# Nanobody mutations against a bacterial PHP domain-containing protein

The target was a bacterial PHP domain-containing protein.

Target sequence: MSQPVFGRADLHMHTTASDGVLPVRDLLDHIEKHCRHLTAIAITDHNVLDASLWAYAHKDRYPFDIIPGVEVNTRYGHVLALWVTSPIPKHLDFKDTAAAIHEAGGLAVLAHPFHLELKEVRANAWRYWNSFAGLKTAGLDAIETINAGLVTPGSNRYAMYMAQRAGMAVTGSSDAHTAGAVGSAITRYPGQSAADLRQALLAHETTAEGHQWPLKEYVVFLKHVKGLKAMPSSGTRPSSTPTTPAVSPLSSESQS

Starting nanobody, numbered sequentially: QVQLVESGGGSVQAGGSLRLSCAASGNTSSIIMIGWFRQAPGKEREGVAALLVVFGTKYYADSVKGRFTVSLDNAKNTVYLQMNSLKPEDTALYYCAADALEPIPGTSGLKVNTYWGQGTQVTVSA

Predicted complex (target, then binder):
């Protein structure tokens, strides 16, 4: 009996383009050296595409597939926009956010719904005892049911319950802000490529696996956050993202 | 697997009170949401009250709000429905139901399975 091939993706991580500790090149080099089990990754900085587009433009240099993406602040929480290379507007509701992501050719993933453990979703769980149909009707494609960075008890279990009741696909991811946190949680899927992952998400063939970050990585992150607060308010950190033409990919492969 | 056994049903005059119990056994740590449904003769089954175990949130049908209280005793794995100010229209077969998040055999995946008790009759006379 032949063994099926399964890929492992980490679809949620940050660089110095937002609040992560490493510039994108250093992070990708770390992943190549230390996370050889990952078949696909996505750089998903808060509301900016700079590092993600740089990574996507240099994907041929790395043994894993690179998915362009961004973590979008919405009115009700965070949504990962995957397979997008153009900006997604902030502060929209879920429906308009998902529509903008789909118009850009991407998939919308509800990130760590700890804000969507929201009082209004919980208050209405009764009406949707057998489903959270509103999330699917809004156009969200998947729910991040394991986020390795979360410390709130029960949030991952509730997210899994939500995904099952909504009939939505699932992801697992590290939400890594440090290199050592990458791969702490992953999305497992049939195949190896990013295209295989996209097909698996649409077919509801993914599983989420993982654990919390190693404790030391929380310490590293907290020190980084304190260092950011101590710096003068300046957006001119040198060489955090190379100035290559990464922001205009010539291929539309990430769009389907 | 989860097993649910209801008790505490019976007959009571309008205005009276009853307390239903639902003892859960088996893989009870897998339960995410547990609650009460009822079905009167000739009517569809309807939700009465529920508890979202993960966050302790309680829900009630509008028709029972202020009169019924759902609660959980974790030590006994037992969910209670305290029914006060009972009305003839509360007459029904009351079921305990639970959603459990359980492993899919032969995989690393999880699925929600719904379990039902056998039901306990509540009769409220005018």
């Amino acid at each position: 009996m032949s063994q099926p091939v399964f890929g492992r993706a980490d679809l949620h991580m940050h660089t110095t383009a937002s609040d992560g500790v490493l510039p994108v090149r250093d992070l990708l080099d770390h992943i190549e050296k230390h996370c050889r089990h990952l078949t696909a990754i996505a750089i998903t900085d808060h509301n900016v595409l700079d590092a993600s587009l740089w990574a996507y433009a240099h994907k041929d240099r790395y043994p894993f597939d690179i998915i362009p993406g961004v973590e979008v602040n919405t009115r009700y929480g965070h949504v990962l926009a995957l397979w997008v290379t153009s900006p997604i507007p902030k502060h929209l509701d879920f429906k308009d956010t998902a529509a903008a992501i789909h118009e850009a050719g991407g998939l919308a993933v509800l990130a760590h719904p700890f804000h969507l453990e929201l009082k209004e979703v919980r208050a209405n769980a009764w009406r949707y005892w057998n489903s959270f149909a509103g999330l699917k009707t809004a156009g969200l494609d998947a729910i991040e049911t394991i986020n390795a960075g979360l410390v709130t008890p029960g949030s991952n279990r509730y997210a899994m319950y939500m995904a099952q009741r909504a009939g939505m696909a699932v992801t697992g991811s590290s939400d890594a802000h440090t290199a050592g946190a990458v791969g702490s949680a992953i999305t497992r899927y049939p195949g190896q490529s990013a295209a295989d992952l996209r097909q698996a998400l649409l077919a509801h063939e993914t599983t989420a696996e993982g654990h919390q970050w190693p404790l030391k990585e929380y310490v590293v992150f907290l020190k980084h956050v304190k260092g950011l607060k101590a710096m003068p308010s300046s957006g001119t950190r040198p060489s955090s993202t190379p100035t290559t033409p990464a922001v205009s990919p010539l291929s539309s492969e990430s769009q389907s | 697997q989860v097993q649910l056994v209801e008790s505490g049903g019976g007959s009571v005059q309008a205005g009276g009170s009853l307390r239903l119990s639902c003892a859960a056994s088996g893989n009870t740590s897998s339960i995410i949401m547990i609650g009460w449904f009822r079905q009167a003769p000739g009517k569809e089954r309807e939700g009465v009250a529920a508890l979202l175990v993960v966050f302790g949130t309680k829900y009630y049908a509008d028709s029972v709000k202020g009169r019924f209280t759902v609660s959980l005793d974790n030590a006994k794995n037992t969910v209670y429905l305290q029914m006060n100010s009972l009305k003839p229209e509360d007459t029904a077969l009351y079921y305990c139901a639970a959603d459990a998040l359980e492993p899919i055999p032969g995989t690393s995946g999880l699925k929600v399975n719904t379990y039902w008790g056998q039901g306990t009759q509540v009769t409220v006379s005018a």

All structures and changes in binding were computed from modelled interfaces, and none was measured.

## Threonine 57 to isoleucine and valine 112 to tyrosine

This variant was a better predicted binder than the start and became the incumbent, the design carried forward. In CDR2, Thr57 had only grazed target Arg122, whereas Ile57 rested against it and Val121. In CDR3, Tyr112 kept valine's contacts with target Tyr161 and Gln164 and added hydrogen bonds to Arg165 and, through its backbone, Gln164. Isoleucine's nonpolar surface and tyrosine's reach may both have helped.

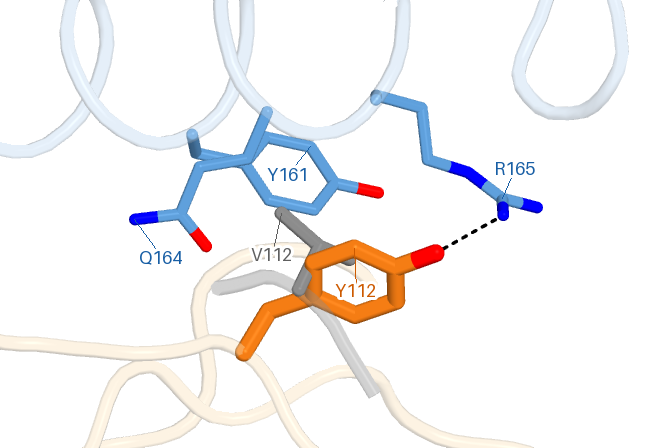
Valine 112 to tyrosine beside target Tyr161, Gln164 and Arg165, with the old side chain gray, the new orange and the target blue. Here and below, any dashes link polar atoms that lie close in one sampled model; the text counts only contacts that most of the models share.

## Aspartate 99 to tyrosine and leucine 110 to tyrosine

The calculation strongly disfavored this CDR3 pair. Asp99 had hydrogen-bonded to target Tyr161 and formed a salt bridge with Arg165. Leaving that arginine without an acidic partner may have been costly, but no reliable pose emerged to confirm it.

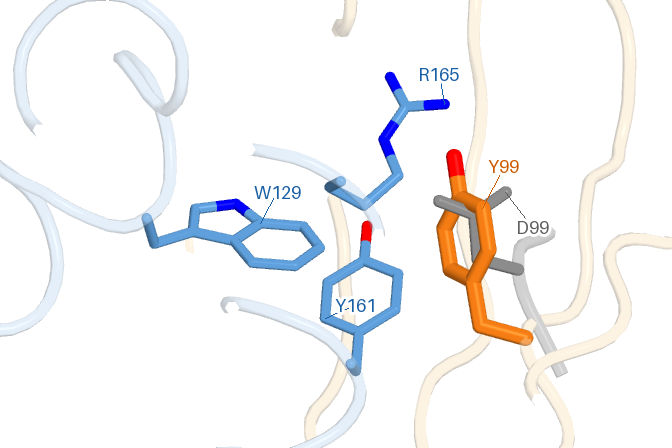
Aspartate 99 to tyrosine, with target Trp129, Tyr161 and Arg165.

## Leucine 110 to tyrosine and threonine 114 to aspartate

These CDR3 mutations came out behind the incumbent in the prediction. Tyr110 added contact with target Met160, while Asp114, like threonine, found no steady partner. Elsewhere, binder Val54 lost its hold on target Tyr158, possibly outweighing the new packing.

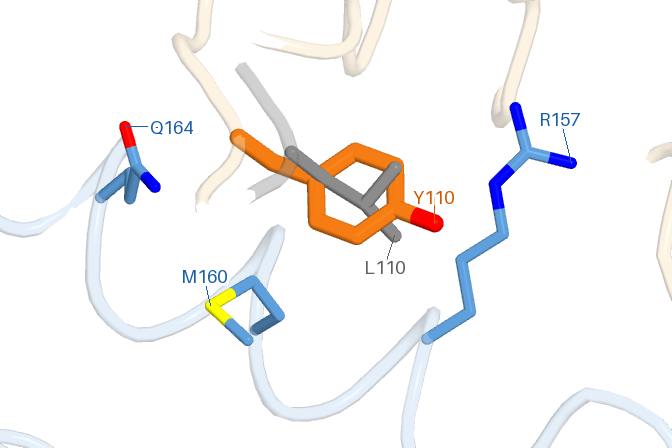
Leucine 110 to tyrosine, with target Arg157, Met160 and Gln164.

## Leucine 52 to tyrosine, tyrosine 59 to methionine and leucine 101 to tyrosine

A large predicted loss followed these CDR2 and CDR3 mutations. Leu52 had lain against target Tyr158, Tyr59 against Ala125 and Trp126, and Leu101 against Arg157. The new rings may have crowded the interface, although the variant could not be placed reliably.

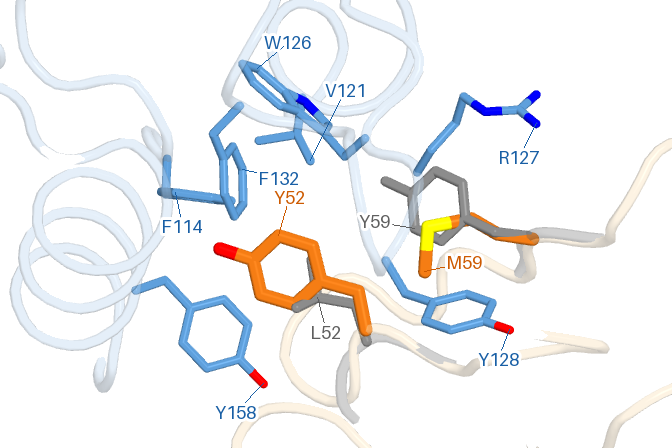
Tyrosine 59 to methionine and leucine 52 to tyrosine, overlaid on the earlier pose near target Trp126 and Tyr158.

## Alanine 50 to valine, phenylalanine 55 to lysine and leucine 110 to phenylalanine

The variant was a poorer predicted binder. In CDR2, Val50 reached target Trp126 and Trp129, while Lys55 hydrogen-bonded to Ser155 but lost phenylalanine's contact with target Phe114. Binder Phe110 merely kept the backbone bond to Gln164. Replacing a ring with a charge among aromatic neighbors was one plausible cost.

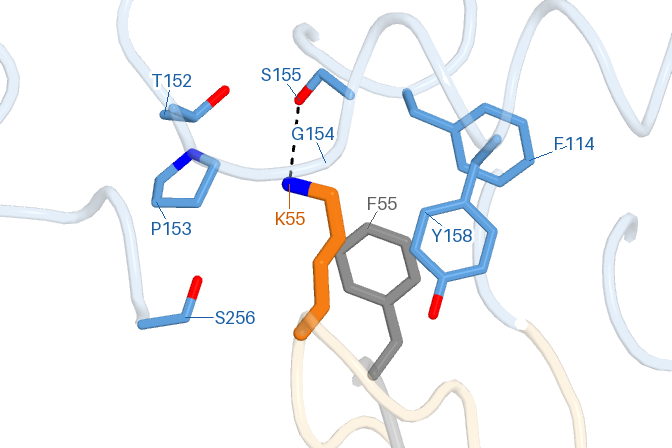
Phenylalanine 55 to lysine, with target Phe114, Ser155 and Tyr158.

## Isoleucine 57 to tyrosine and tyrosine 59 to leucine

Predicted binding was essentially unchanged by this CDR2 pair, and the incumbent stayed. Tyr57 retained contact with target Arg122 but not Val121. Leu59 covered target Ala125 and Trp126 as tyrosine had, suggesting that an aliphatic side chain could supply that packing here.

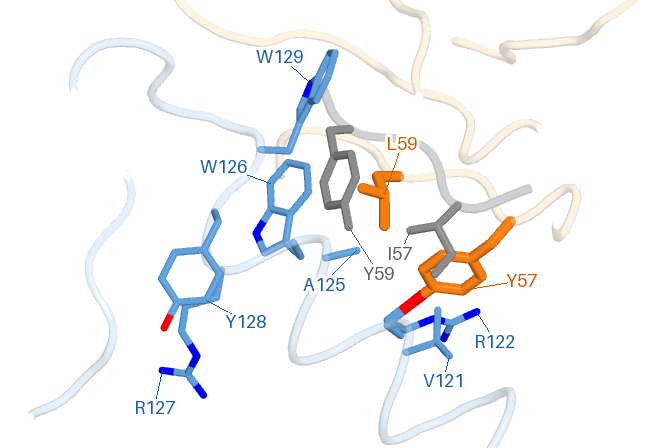
Tyrosine 59 to leucine and isoleucine 57 to tyrosine, with target Arg122, Ala125 and Trp126.

## Isoleucine 57 to serine and tyrosine 112 to lysine

This pair fell far behind in the prediction and gave no dependable pose. Serine offered less nonpolar surface than Ile57 had presented to target Val121 and Arg122. Lysine put a positive charge where Tyr112 had met target Arg165, so repulsion was also possible.

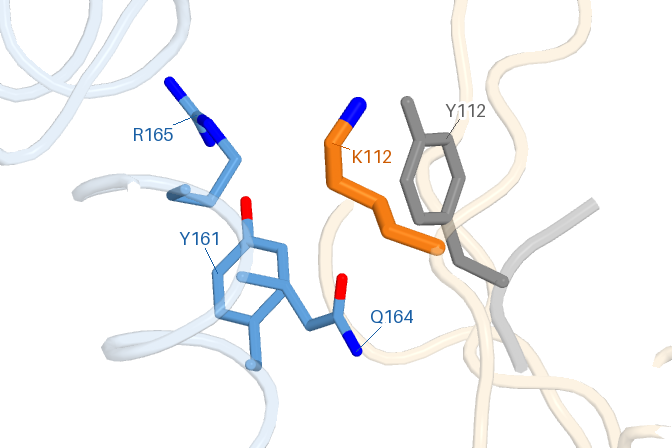
Tyrosine 112 to lysine, with target Tyr161, Gln164 and Arg165.

## Phenylalanine 55 to leucine and tyrosine 112 to tryptophan

The variant was heavily disfavored by the calculation. Leucine removed the ring that had met target Phe114 and Tyr158, and the bulkier tryptophan lacked tyrosine's hydroxyl beside target Arg165. Shape may have mattered beyond hydrophobicity, but the binding geometry was unresolved.

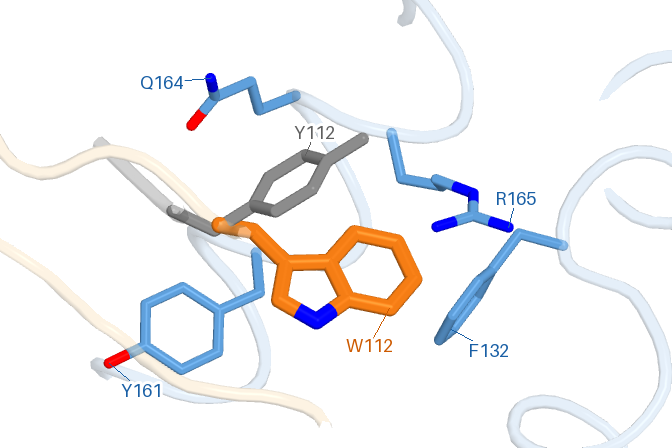
Tyrosine 112 to tryptophan, with target Phe132, Tyr161, Gln164 and Arg165.

## Serine 29 to aspartate, aspartate 99 to tyrosine and threonine 114 to aspartate

These mutations produced a large predicted gain, and all three entered the incumbent. Tyr99 lay against target Trp129 and Tyr161 and hydrogen-bonded to the Trp129 backbone. Asp114 took over the bonds formerly made by Asp99, a hydrogen bond to target Tyr161 and a salt bridge with Arg165. In CDR1, Ser29 had skimmed target Arg157, and Asp29 made no lasting contact.

Tyr99 and Asp114 had each appeared in a losing variant, both times with Tyr110. Together they plausibly complemented each other, the relocated acid freeing position 99 for aromatic packing, although no mutation was tested alone.

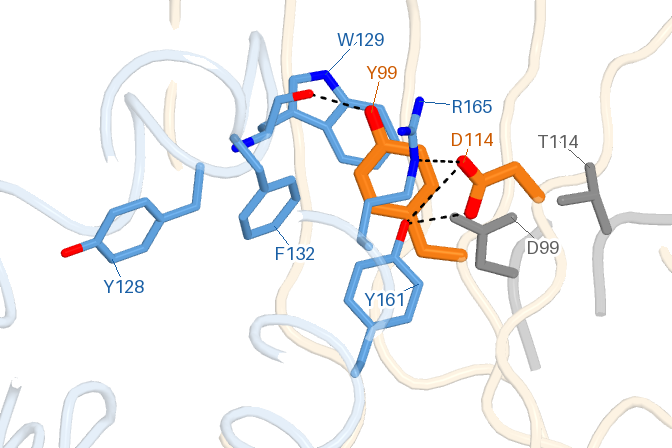
Aspartate 99 to tyrosine and threonine 114 to aspartate, with target Trp129, Tyr161 and Arg165.

## Tyrosine 112 to valine and aspartate 114 to threonine

Reverting both CDR3 positions gave a far poorer predicted binder than the new incumbent. No trustworthy pose remained. Both the ring and the acid that had engaged target Tyr161 and Arg165 were gone, consistent with that patch anchoring the loop.

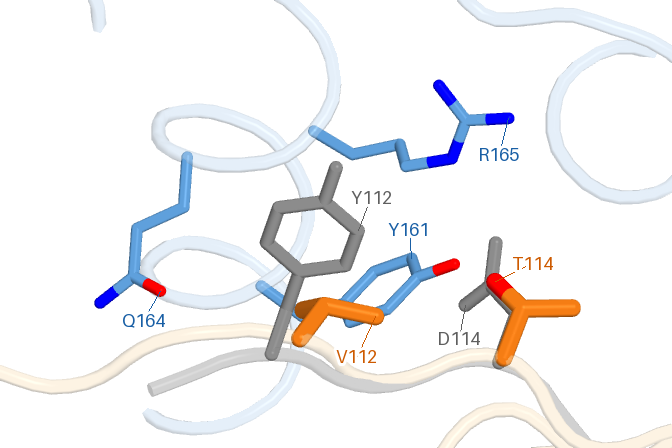
Tyrosine 112 to valine and aspartate 114 to threonine, overlaid on the earlier pose near target Tyr161, Gln164 and Arg165.

## Alanine 50 to proline, leucine 101 to methionine and leucine 110 to asparagine

The predicted loss was large. Pro50 kept alanine's contact with target Trp129 but lost Trp126. Leu101 had fitted against target Arg157, Met160 and Tyr161, whereas Met101 only brushed Arg157, and Asn110 lost the backbone bond to Gln164. CDR2 and CDR3 both appeared less well seated.

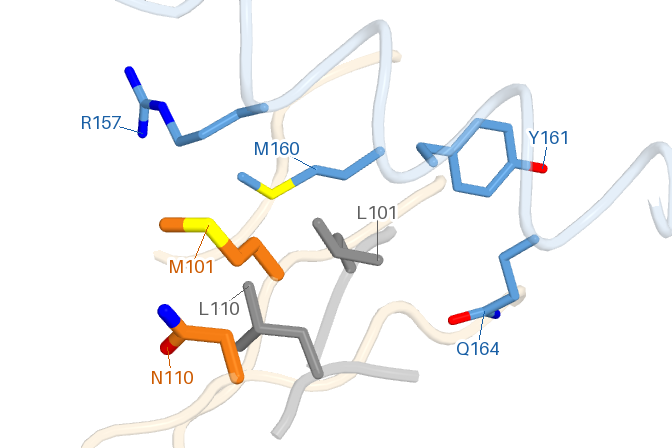
Leucine 101 to methionine and leucine 110 to asparagine, with target Arg157, Met160, Tyr161 and Gln164.

## Isoleucine 32 to lysine, glycine 35 to isoleucine and tyrosine 59 to leucine

The calculation strongly disfavored this variant, which adopted a different pose. In CDR1, Lys32 lost isoleucine's contacts with target Tyr158 and Tyr161, and position 35 left Trp129. Leu59 lay against target Leu215 and Tyr218, outside the former site. Since leucine had been tolerated there earlier, charge at 32 or bulk at 35 seemed likelier causes.

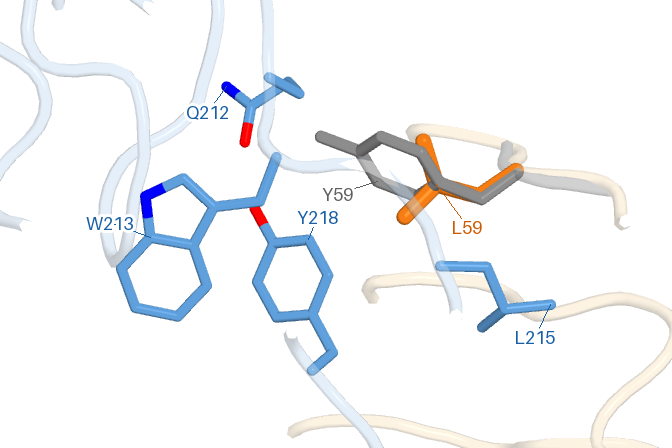
Tyrosine 59 to leucine near target Leu215 and Tyr218, with the old binder overlaid on the new pose.

## Tyrosine 99 to phenylalanine and leucine 101 to alanine

Trimming these CDR3 side chains left the variant far behind in the prediction. Phenylalanine lacked the hydroxyl for bonding to the target's Trp129 backbone, and alanine removed most of the side chain that had met Arg157, Met160 and Tyr161. The pose was uncertain, and the two effects could not be separated.

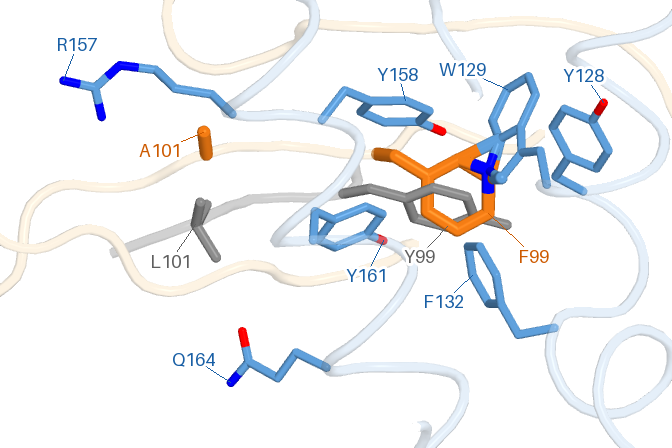
Tyrosine 99 to phenylalanine and leucine 101 to alanine, with target Trp129, Arg157 and Tyr161.

## Isoleucine 57 to serine and tyrosine 59 to methionine

This CDR2 pair brought a predicted loss. Ser57 no longer reached target Arg122, and Met59, though still against Ala125 and Trp126, lost tyrosine's hydrogen bond to the Arg122 backbone. A looser hold around that arginine probably contributed.

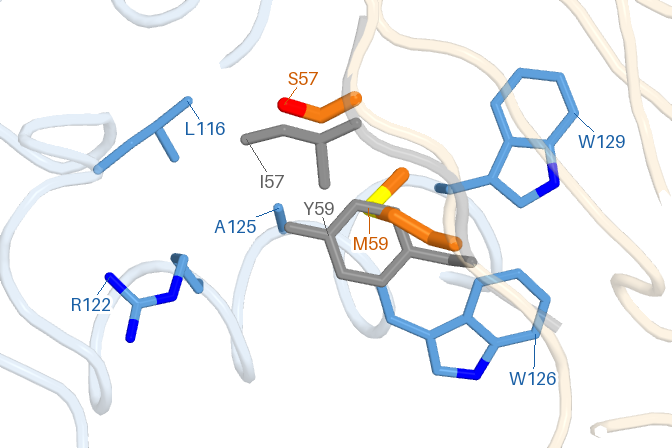
Tyrosine 59 to methionine and isoleucine 57 to serine, with target Arg122, Ala125 and Trp126.

## Isoleucine 34 to tyrosine and glycine 35 to tyrosine

Two tyrosines in CDR1 made a much poorer predicted binder, without a credible pose. The original residues had made only glancing contact with target Trp129, so lost contacts explained little. The rings may have crowded the interface or disturbed the nanobody's fold.

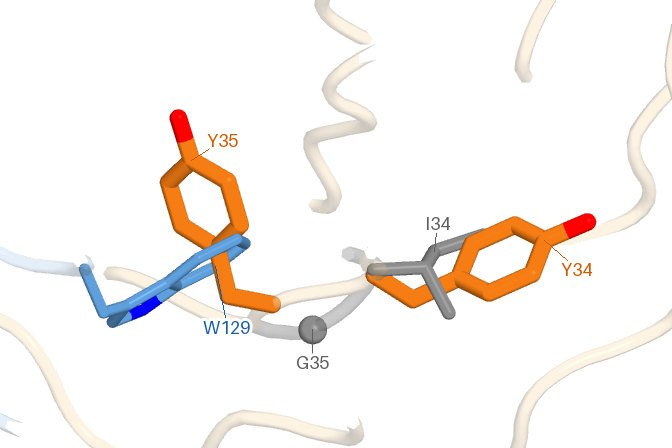
Glycine 35 to tyrosine and isoleucine 34 to tyrosine, overlaid on the earlier pose near target Trp129.

## Tyrosine 99 to aspartate and leucine 110 to tyrosine

The prediction put this variant far behind the incumbent. Asp99 regained its salt bridge with target Arg165 but lost the bond to the Trp129 backbone, while Tyr110 added contact with Met160. Binder Ile32, Val53 and Val54 all lost backbone bonds to target Tyr158, suggesting a wider shift that a second acid did not offset.

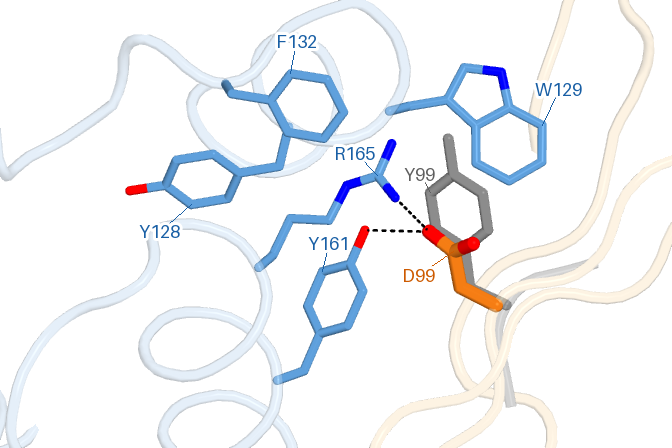
Tyrosine 99 to aspartate, with target Trp129, Tyr161 and Arg165.

## Glycine 35 to serine, leucine 101 to isoleucine and lysine 111 to tyrosine

This combination was sharply disfavored by the calculation. Gly35 and Lys111 had scarcely met target Trp129 and Gln164, respectively, whereas Leu101 had nestled against Arg157, Met160 and Tyr161. Isoleucine's different branching might have fitted poorly, but without a settled pose the cause remained open.

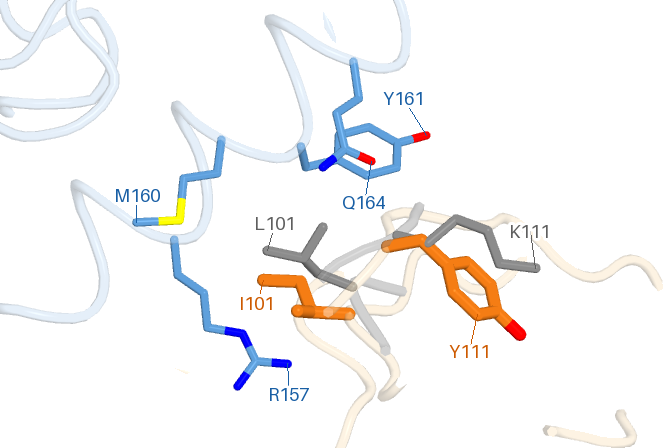
Leucine 101 to isoleucine and lysine 111 to tyrosine, overlaid on the earlier pose near target Arg157, Met160, Tyr161 and Gln164.

## The final design and the target's preferences

The best design, a far better predicted binder than the start, carried serine 29 to aspartate, threonine 57 to isoleucine, aspartate 99 to tyrosine, valine 112 to tyrosine and threonine 114 to aspartate.

Final sequence: QVQLVESGGGSVQAGGSLRLSCAASGNTDSIIMIGWFRQAPGKEREGVAALLVVFGIKYYADSVKGRFTVSLDNAKNTVYLQMNSLKPEDTALYYCAAYALEPIPGTSGLKYNDYWGQGTQVTVSA

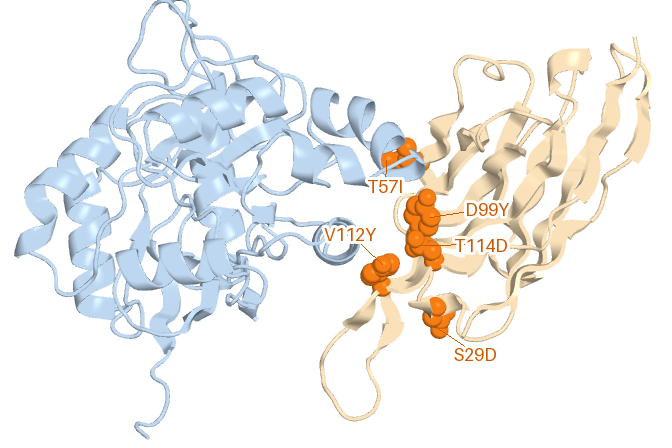
The final complex, with the target pale blue, the binder pale orange and the mutated side chains as orange spheres.

The predictions favored a binder covering the target's helical aromatic residues Trp126, Trp129, Tyr158 and Tyr161 while pairing an acid with Arg165. In CDR3, this meant tyrosines at 99 and 112, aspartate at 114, and leucines at 101 and 110. In the other loops, it meant nonpolar Ile32, Leu52 and Ile57, small Ala50, aromatic Phe55 and Tyr59, and backbone hydrogen bonds to target Tyr158. Leucine at 59 was tolerated in one pairing.

Disfavored variants placed lysine at binder positions 32, 55 or 112, enlarged Gly35, shortened Ile57 to serine, or replaced Tyr99, Leu101, Leu110 or Tyr112. Because mutations always came in groups, these predicted preferences applied most securely to the combinations tested.